Scientist: The site on this four helix bundle protein from Chloroflexota is mostly helical surface, with greasy side chains lying among polar and charged ones. How does a binder cover the first kind while satisfying the rest? Our starting point is an 87-residue minibinder.

The target is: MKSLLQSIGAANLLVSRLERLSADSYWAHQASGVRGSLLRLIERYERTSQLSDQELRSLENALQMGYRLLSYAAKEISSSH

The starting binder is: MLEELKEKLRELLKKYMGIILNEEQIEASVDFIVEFFFLNKENLDLVVDFVKDVLEDGIKKSGTGKKVDKKDMEELKKMLKKVAEEQ

Backbone model:
Amino acid sequence: MKSLLQSIGAANLLVSRLERLSADSYWAHQASGVRGSLLRLIERYERTSQLSDQELRSLENALQMGYRLLSYAAKEISSSH
Amino acid sequence: MLEELKEKLRELLKKYMGIILNEEQIEASVDFIVEFFFLNKENLDLVVDFVKDVLEDGIKKSGTGKKVDKKDMEELKKMLKKVAEEQ
């Protein structure tokens, strides 16, 4: 229960961070995809108060990819002259 | 099959987002989508929806007024299934 709640909390925070990526970042398109995936899983949890084991794995995988996108976006900014 | 999937993804990205992405950006996008697919092979609907969201965001920013063709997503899902079964 705590790990599910922690993952849902992390997903909500990540949704907000992905939404705030610069429109000029070319990673913004993939961020929209990850954000959509996270929102679908959050909405499932809000509707049922549960996620299946498969859905929880999908949530954790989407979190991983979202954090990676934030890292890529940070590198994009750093590599500008 | 993986190479065929990559080519399909390039085709989709060029079709819907080609005016805002150069070739390097298309390849980076393909690599990210493939990585997302391999992490989520057990939930192919999530992967299909992910790609659709990427393309829809690209369409919005391109200003073209296009819509993502249902046939394109059906073909993508078939390819994803084949690659997932081979891995």

Colleague: From helix 2, binder F32 lies against target W27, Q30, V34, M65, L69 and Y72, while helix 3 runs past target H29, G33, S37 and R40. These structures and all effects on binding are computed, not measured. Each variant is compared with its parent, the best design so far.

Scientist: What does L to F at position 46 do?

Colleague: The variant is more likely to bind, by the model, and becomes the parent. In helix 3, leucine touches only target S37, whereas phenylalanine also reaches L41, S58 and A62. The larger ring probably fills space that leucine leaves empty. Elsewhere, binder N40 gains a hydrogen bond to target N61.

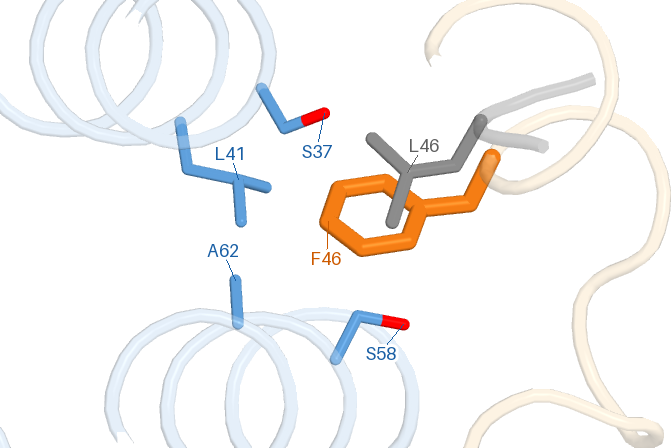
L to F at position 46, with the old side chain gray, the new one orange, and target S37, L41, S58 and A62 blue. Dashes in these pictures mark polar contacts in a single prediction; the text goes by what most predictions agree on, which may be fewer bonds.

Scientist: And F to M at position 50, one turn along?

Colleague: Predicted binding is about as likely as before, so the parent stays. Phenylalanine covers target G33 and V34, while methionine keeps only G33. A flexible, greasy chain seems an adequate substitute.

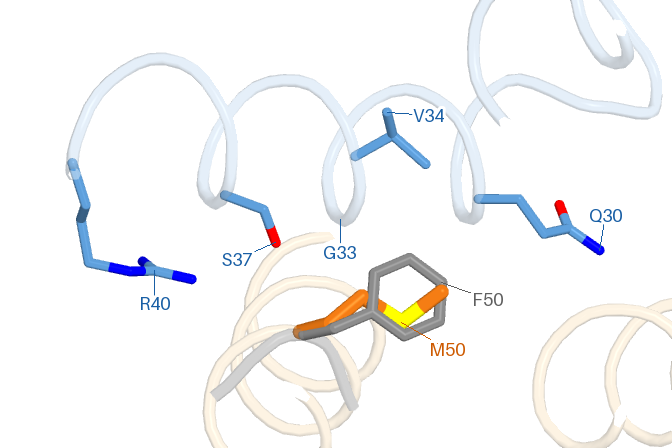
F to M at position 50, beside target Q30, G33, V34, S37 and R40.

Scientist: What about F to M at position 36, F to M at position 46 and V to F at position 54 together?

Colleague: The model finds this far less likely to bind. In the parent, binder F36 touches target M65, binder F46 the patch around target L41, and binder V54 target H29. The variant has no reliable placement, and no single replacement can be blamed.

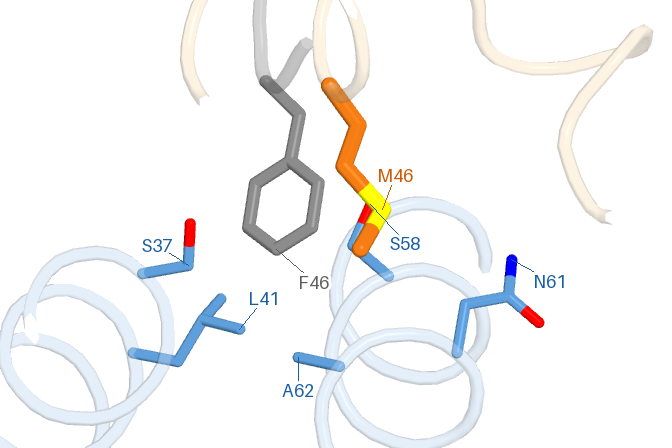
F to M at position 46, with target S37, L41, S58, N61 and A62.

Scientist: How does F to I at position 50 fare?

Colleague: Binding is far less likely, by the model. The parent's ring rests on target G33 and V34, but no dependable complex emerges with isoleucine. Since methionine is tolerated, greasiness alone seems insufficient; isoleucine's shorter, branched shape may fit poorly.

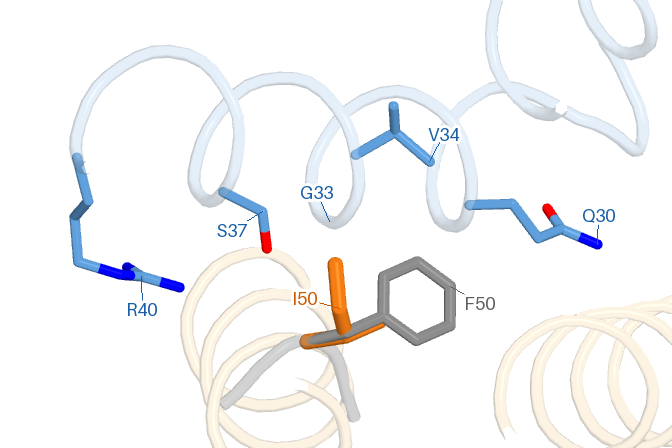
F to I at position 50, facing target G33, V34 and their neighbors.

Scientist: And F to D at position 50?

Colleague: This too is predicted to be far less likely to bind, with no trustworthy arrangement. Aspartate would put a charge where the ring covers target G33 and V34, and stripping water from it is probably costly.

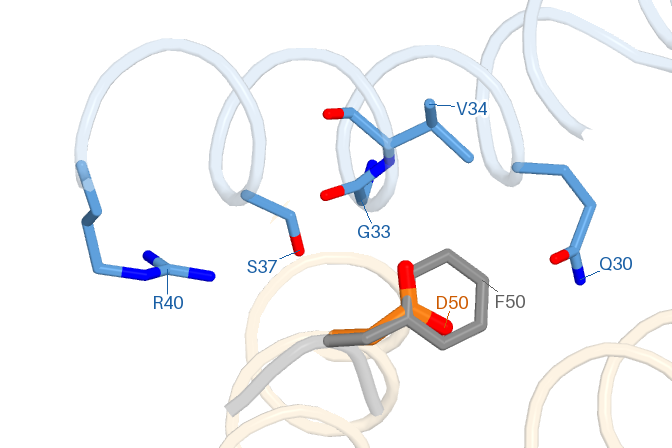
F to D at position 50, near target Q30, G33, V34, S37 and R40.

Scientist: What follows from D to G at position 49?

Colleague: The computed likelihood of binding is essentially unchanged, and the parent stands. In helix 3, aspartate leans against target R40, while glycine hydrogen-bonds to it through the backbone. That side chain appears dispensable.

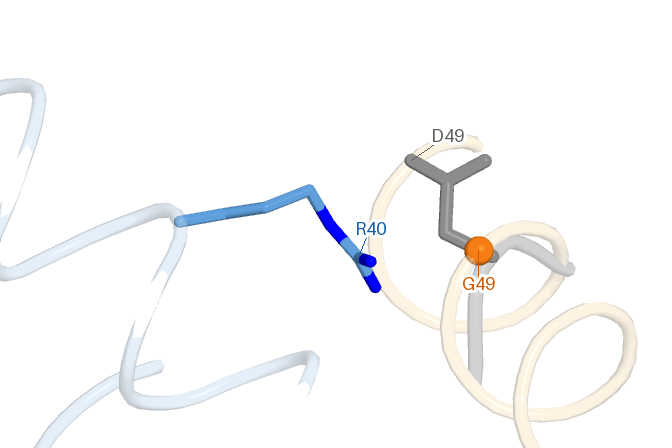
D to G at position 49, next to target R40.

Scientist: Suppose we combine S to Q at position 29, F to V at position 36 and F to M at position 46?

Colleague: That is far less likely to bind, by the model. In the parent, binder S29 hydrogen-bonds to target Q30, and the rings cover target M65 and the L41 patch. The variant cannot be placed with confidence. Both variants lacking these two rings fare badly, suggesting that at least one matters, though other replacements accompany them.

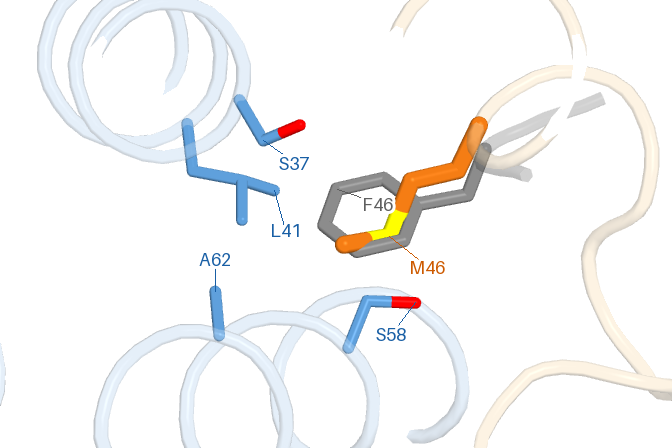
F to M at position 46, among target S37, L41, S58 and A62.

Scientist: What about F to L at position 32?

Colleague: Modelled binding becomes far less likely. The parent's phenylalanine spans target Q30, V34, M65, L69 and Y72, and with leucine there is no convincing complex. It is presumably too small to bridge that broad, mostly hydrophobic patch.

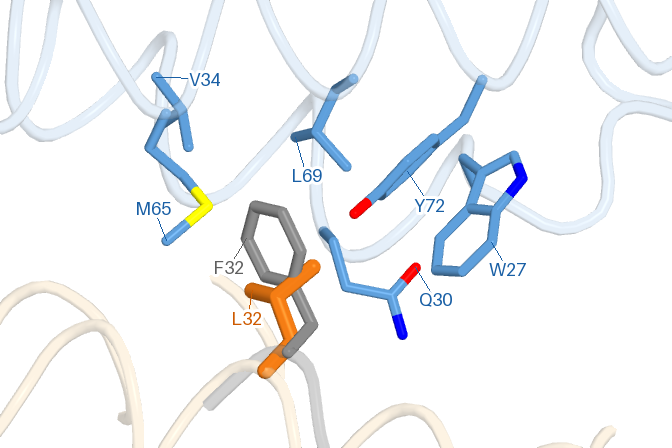
F to L at position 32, with target W27, Q30, V34, M65, L69 and Y72.

Scientist: And G to V at position 58?

Colleague: The model rates it more likely to bind, so valine carries forward. Glycine in helix 3 only grazes target H29, while valine rests against it, although binder M17 loses its contact there. Valine probably offers the histidine ring more surface.

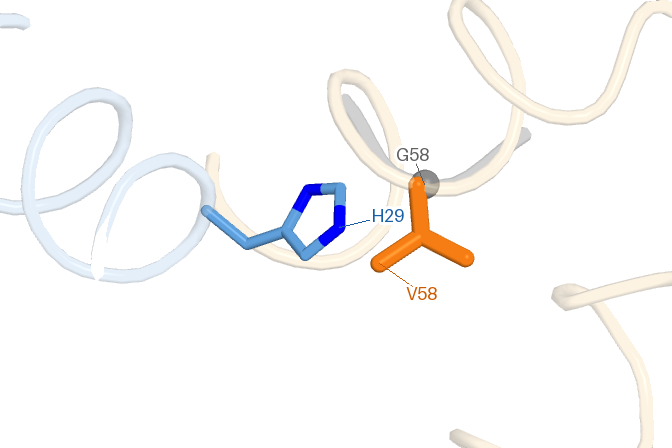
G to V at position 58, beside target H29.

Scientist: How about Q to M at position 25, E to D at position 42 and V to N at position 58?

Colleague: Together they make binding far less likely in the prediction. Binder M25 still touches target Y26 and adds a backbone hydrogen bond. In the loop, binder D42 keeps the salt bridge to target R57 and backbone bond to Q54, but no longer nestles against either. Binder N58 still meets target H29, which loses binder K61 and regains M17. These modest shifts do not readily explain so large a drop.

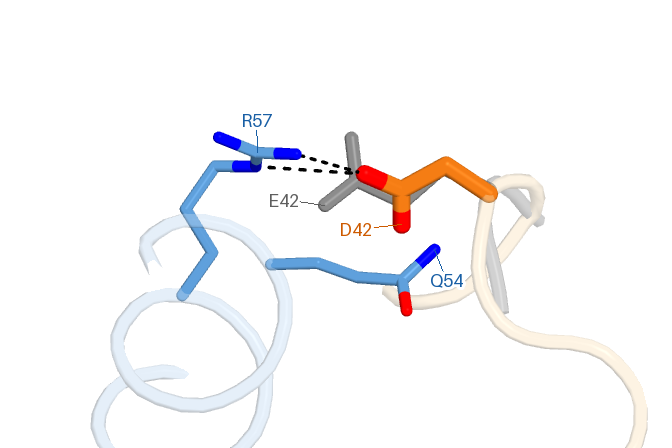
E to D at position 42, with target Q54 and R57.

Scientist: What of E to P at position 24, S to N at position 29 and F to Y at position 50?

Colleague: This variant is more likely to bind, by the model, and all three enter the parent. Binder Y50 still covers target G33 and V34 and adds a hydrogen bond to Q30. Binder N29 keeps serine's bond to target Q30 and adds one to the backbone of Y26. Binder P24 only brushes target Y26, giving up a backbone hydrogen bond. Binder I33 and V54 also close around target Q30. Enclosing that glutamine with polar partners may be the benefit, but no replacement is isolated.

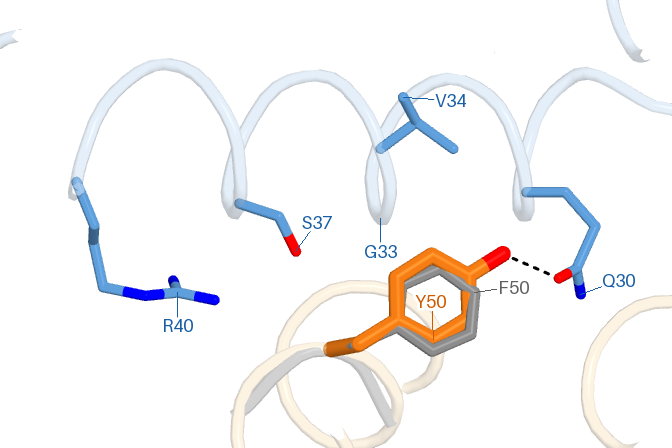
F to Y at position 50, alongside target Q30, G33, V34, S37 and R40.

Scientist: And Q to W at position 25?

Colleague: By the model, it is less likely to bind. Glutamine in helix 2 lies against target Y26; tryptophan does too, while bonding to its backbone and reaching target H29. The added contacts leave the decline unexplained.

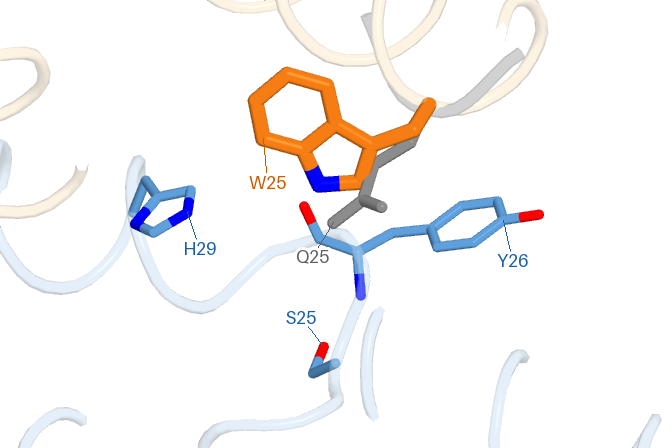
Q to W at position 25, near target S25, Y26 and H29.

Scientist: What does L to Y at position 21 do?

Colleague: It is computed to be about equally likely to bind, so leucine stays. Neither side chain at this loop position makes lasting contact with the target, which probably explains the indifference.

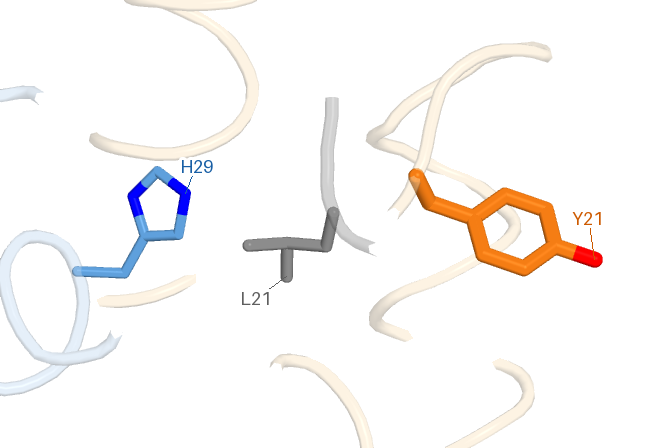
L to Y at position 21, shown with target H29.

Scientist: What about L to Q at position 21, N to F at position 43 and F to Y at position 46?

Colleague: The model makes that far less likely to bind. Position 21 still lacks steady contact. In the loop, binder F43 touches target Q54 and E55 but forfeits asparagine's hydrogen bond to S58. Binder Y46 keeps the ring's contacts and bonds to the backbone of target S37, while binder N40 switches from target N61 to S58. A disturbed polar network might be responsible, but the effects cannot be separated.

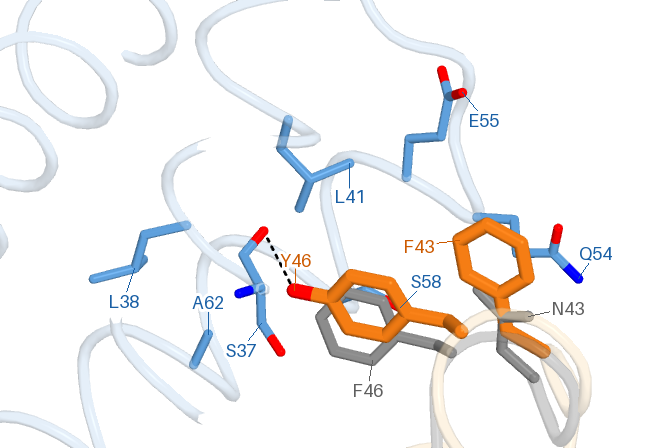
F to Y at position 46 and N to F at position 43, with target S37, L41, Q54, E55 and S58.

Scientist: And D to N at position 53?

Colleague: Predicted binding is more likely, making this the parent. In helix 3, aspartate's salt bridge to target R40 gives way to asparagine's contact with target G33. A neutral amide may sit more easily against that surface. Binder E35 also gains a hydrogen bond to target Y72.

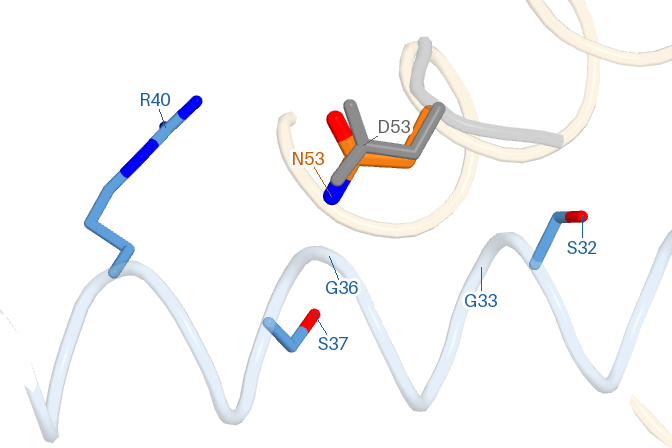
D to N at position 53, facing target S32, G33, G36, S37 and R40.

Scientist: What happens with E to A at position 35?

Colleague: It is far less likely to bind, by the model, and its placement is uncertain. Glutamate in helix 2 forms a salt bridge with target R68 and hydrogen-bonds to Y72. Alanine can do neither, which probably removes an anchor.

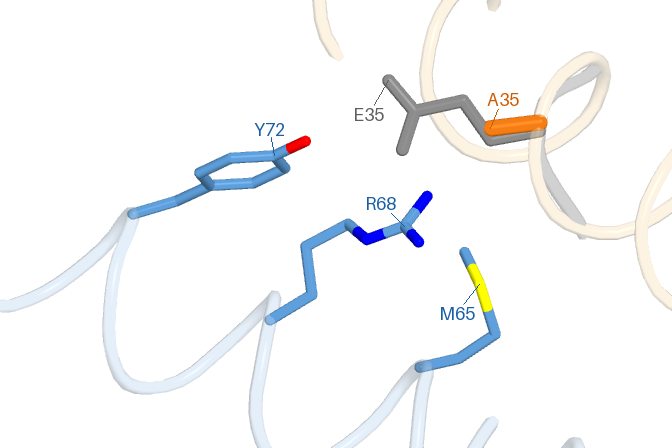
E to A at position 35, overlaid on the parent's pose, with target M65, R68 and Y72.

Scientist: Which design comes out best overall?

Colleague: The one carrying P24, N29, F46, Y50, N53 and V58. It has a confidently predicted interface and, by the model, is far more likely to bind than the start.

Its sequence is: MLEELKEKLRELLKKYMGIILNEPQIEANVDFIVEFFFLNKENLDFVVDYVKNVLEDVIKKSGTGKKVDKKDMEELKKMLKKVAEEQ

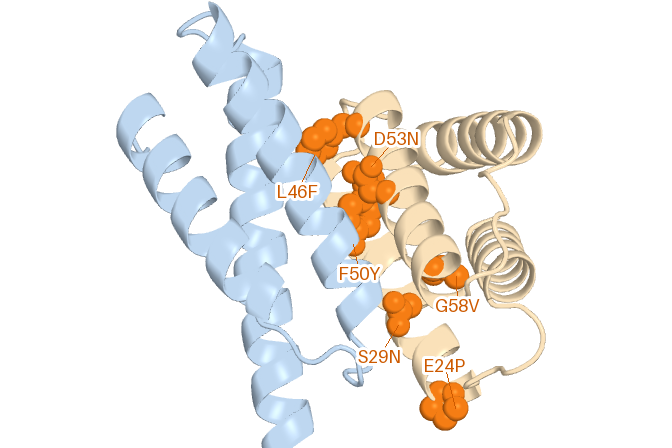
The whole final complex, with the target pale blue, the binder pale orange, and side chains differing from the start as orange spheres.

Scientist: So what does this target want from a binder?

Colleague: The predictions favor aromatic rings at the center: binder F32 across the target's V34, M65 and L69 patch, and binder F46 reaching target L41. Position 50 accepts a ring or methionine over target G33. Binder Y50 and N29 both bond to target Q30, though their support, like that for binder F36 and N43, comes only from combined replacements. Around this center, the model prefers glutamate at 35 for target R68 and Y72, neutral asparagine at 53, and valine at 58 against target H29. It disfavors leucine at 32, alanine at 35, isoleucine or aspartate at 50, and tryptophan at 25, where extra contacts bring no predicted benefit.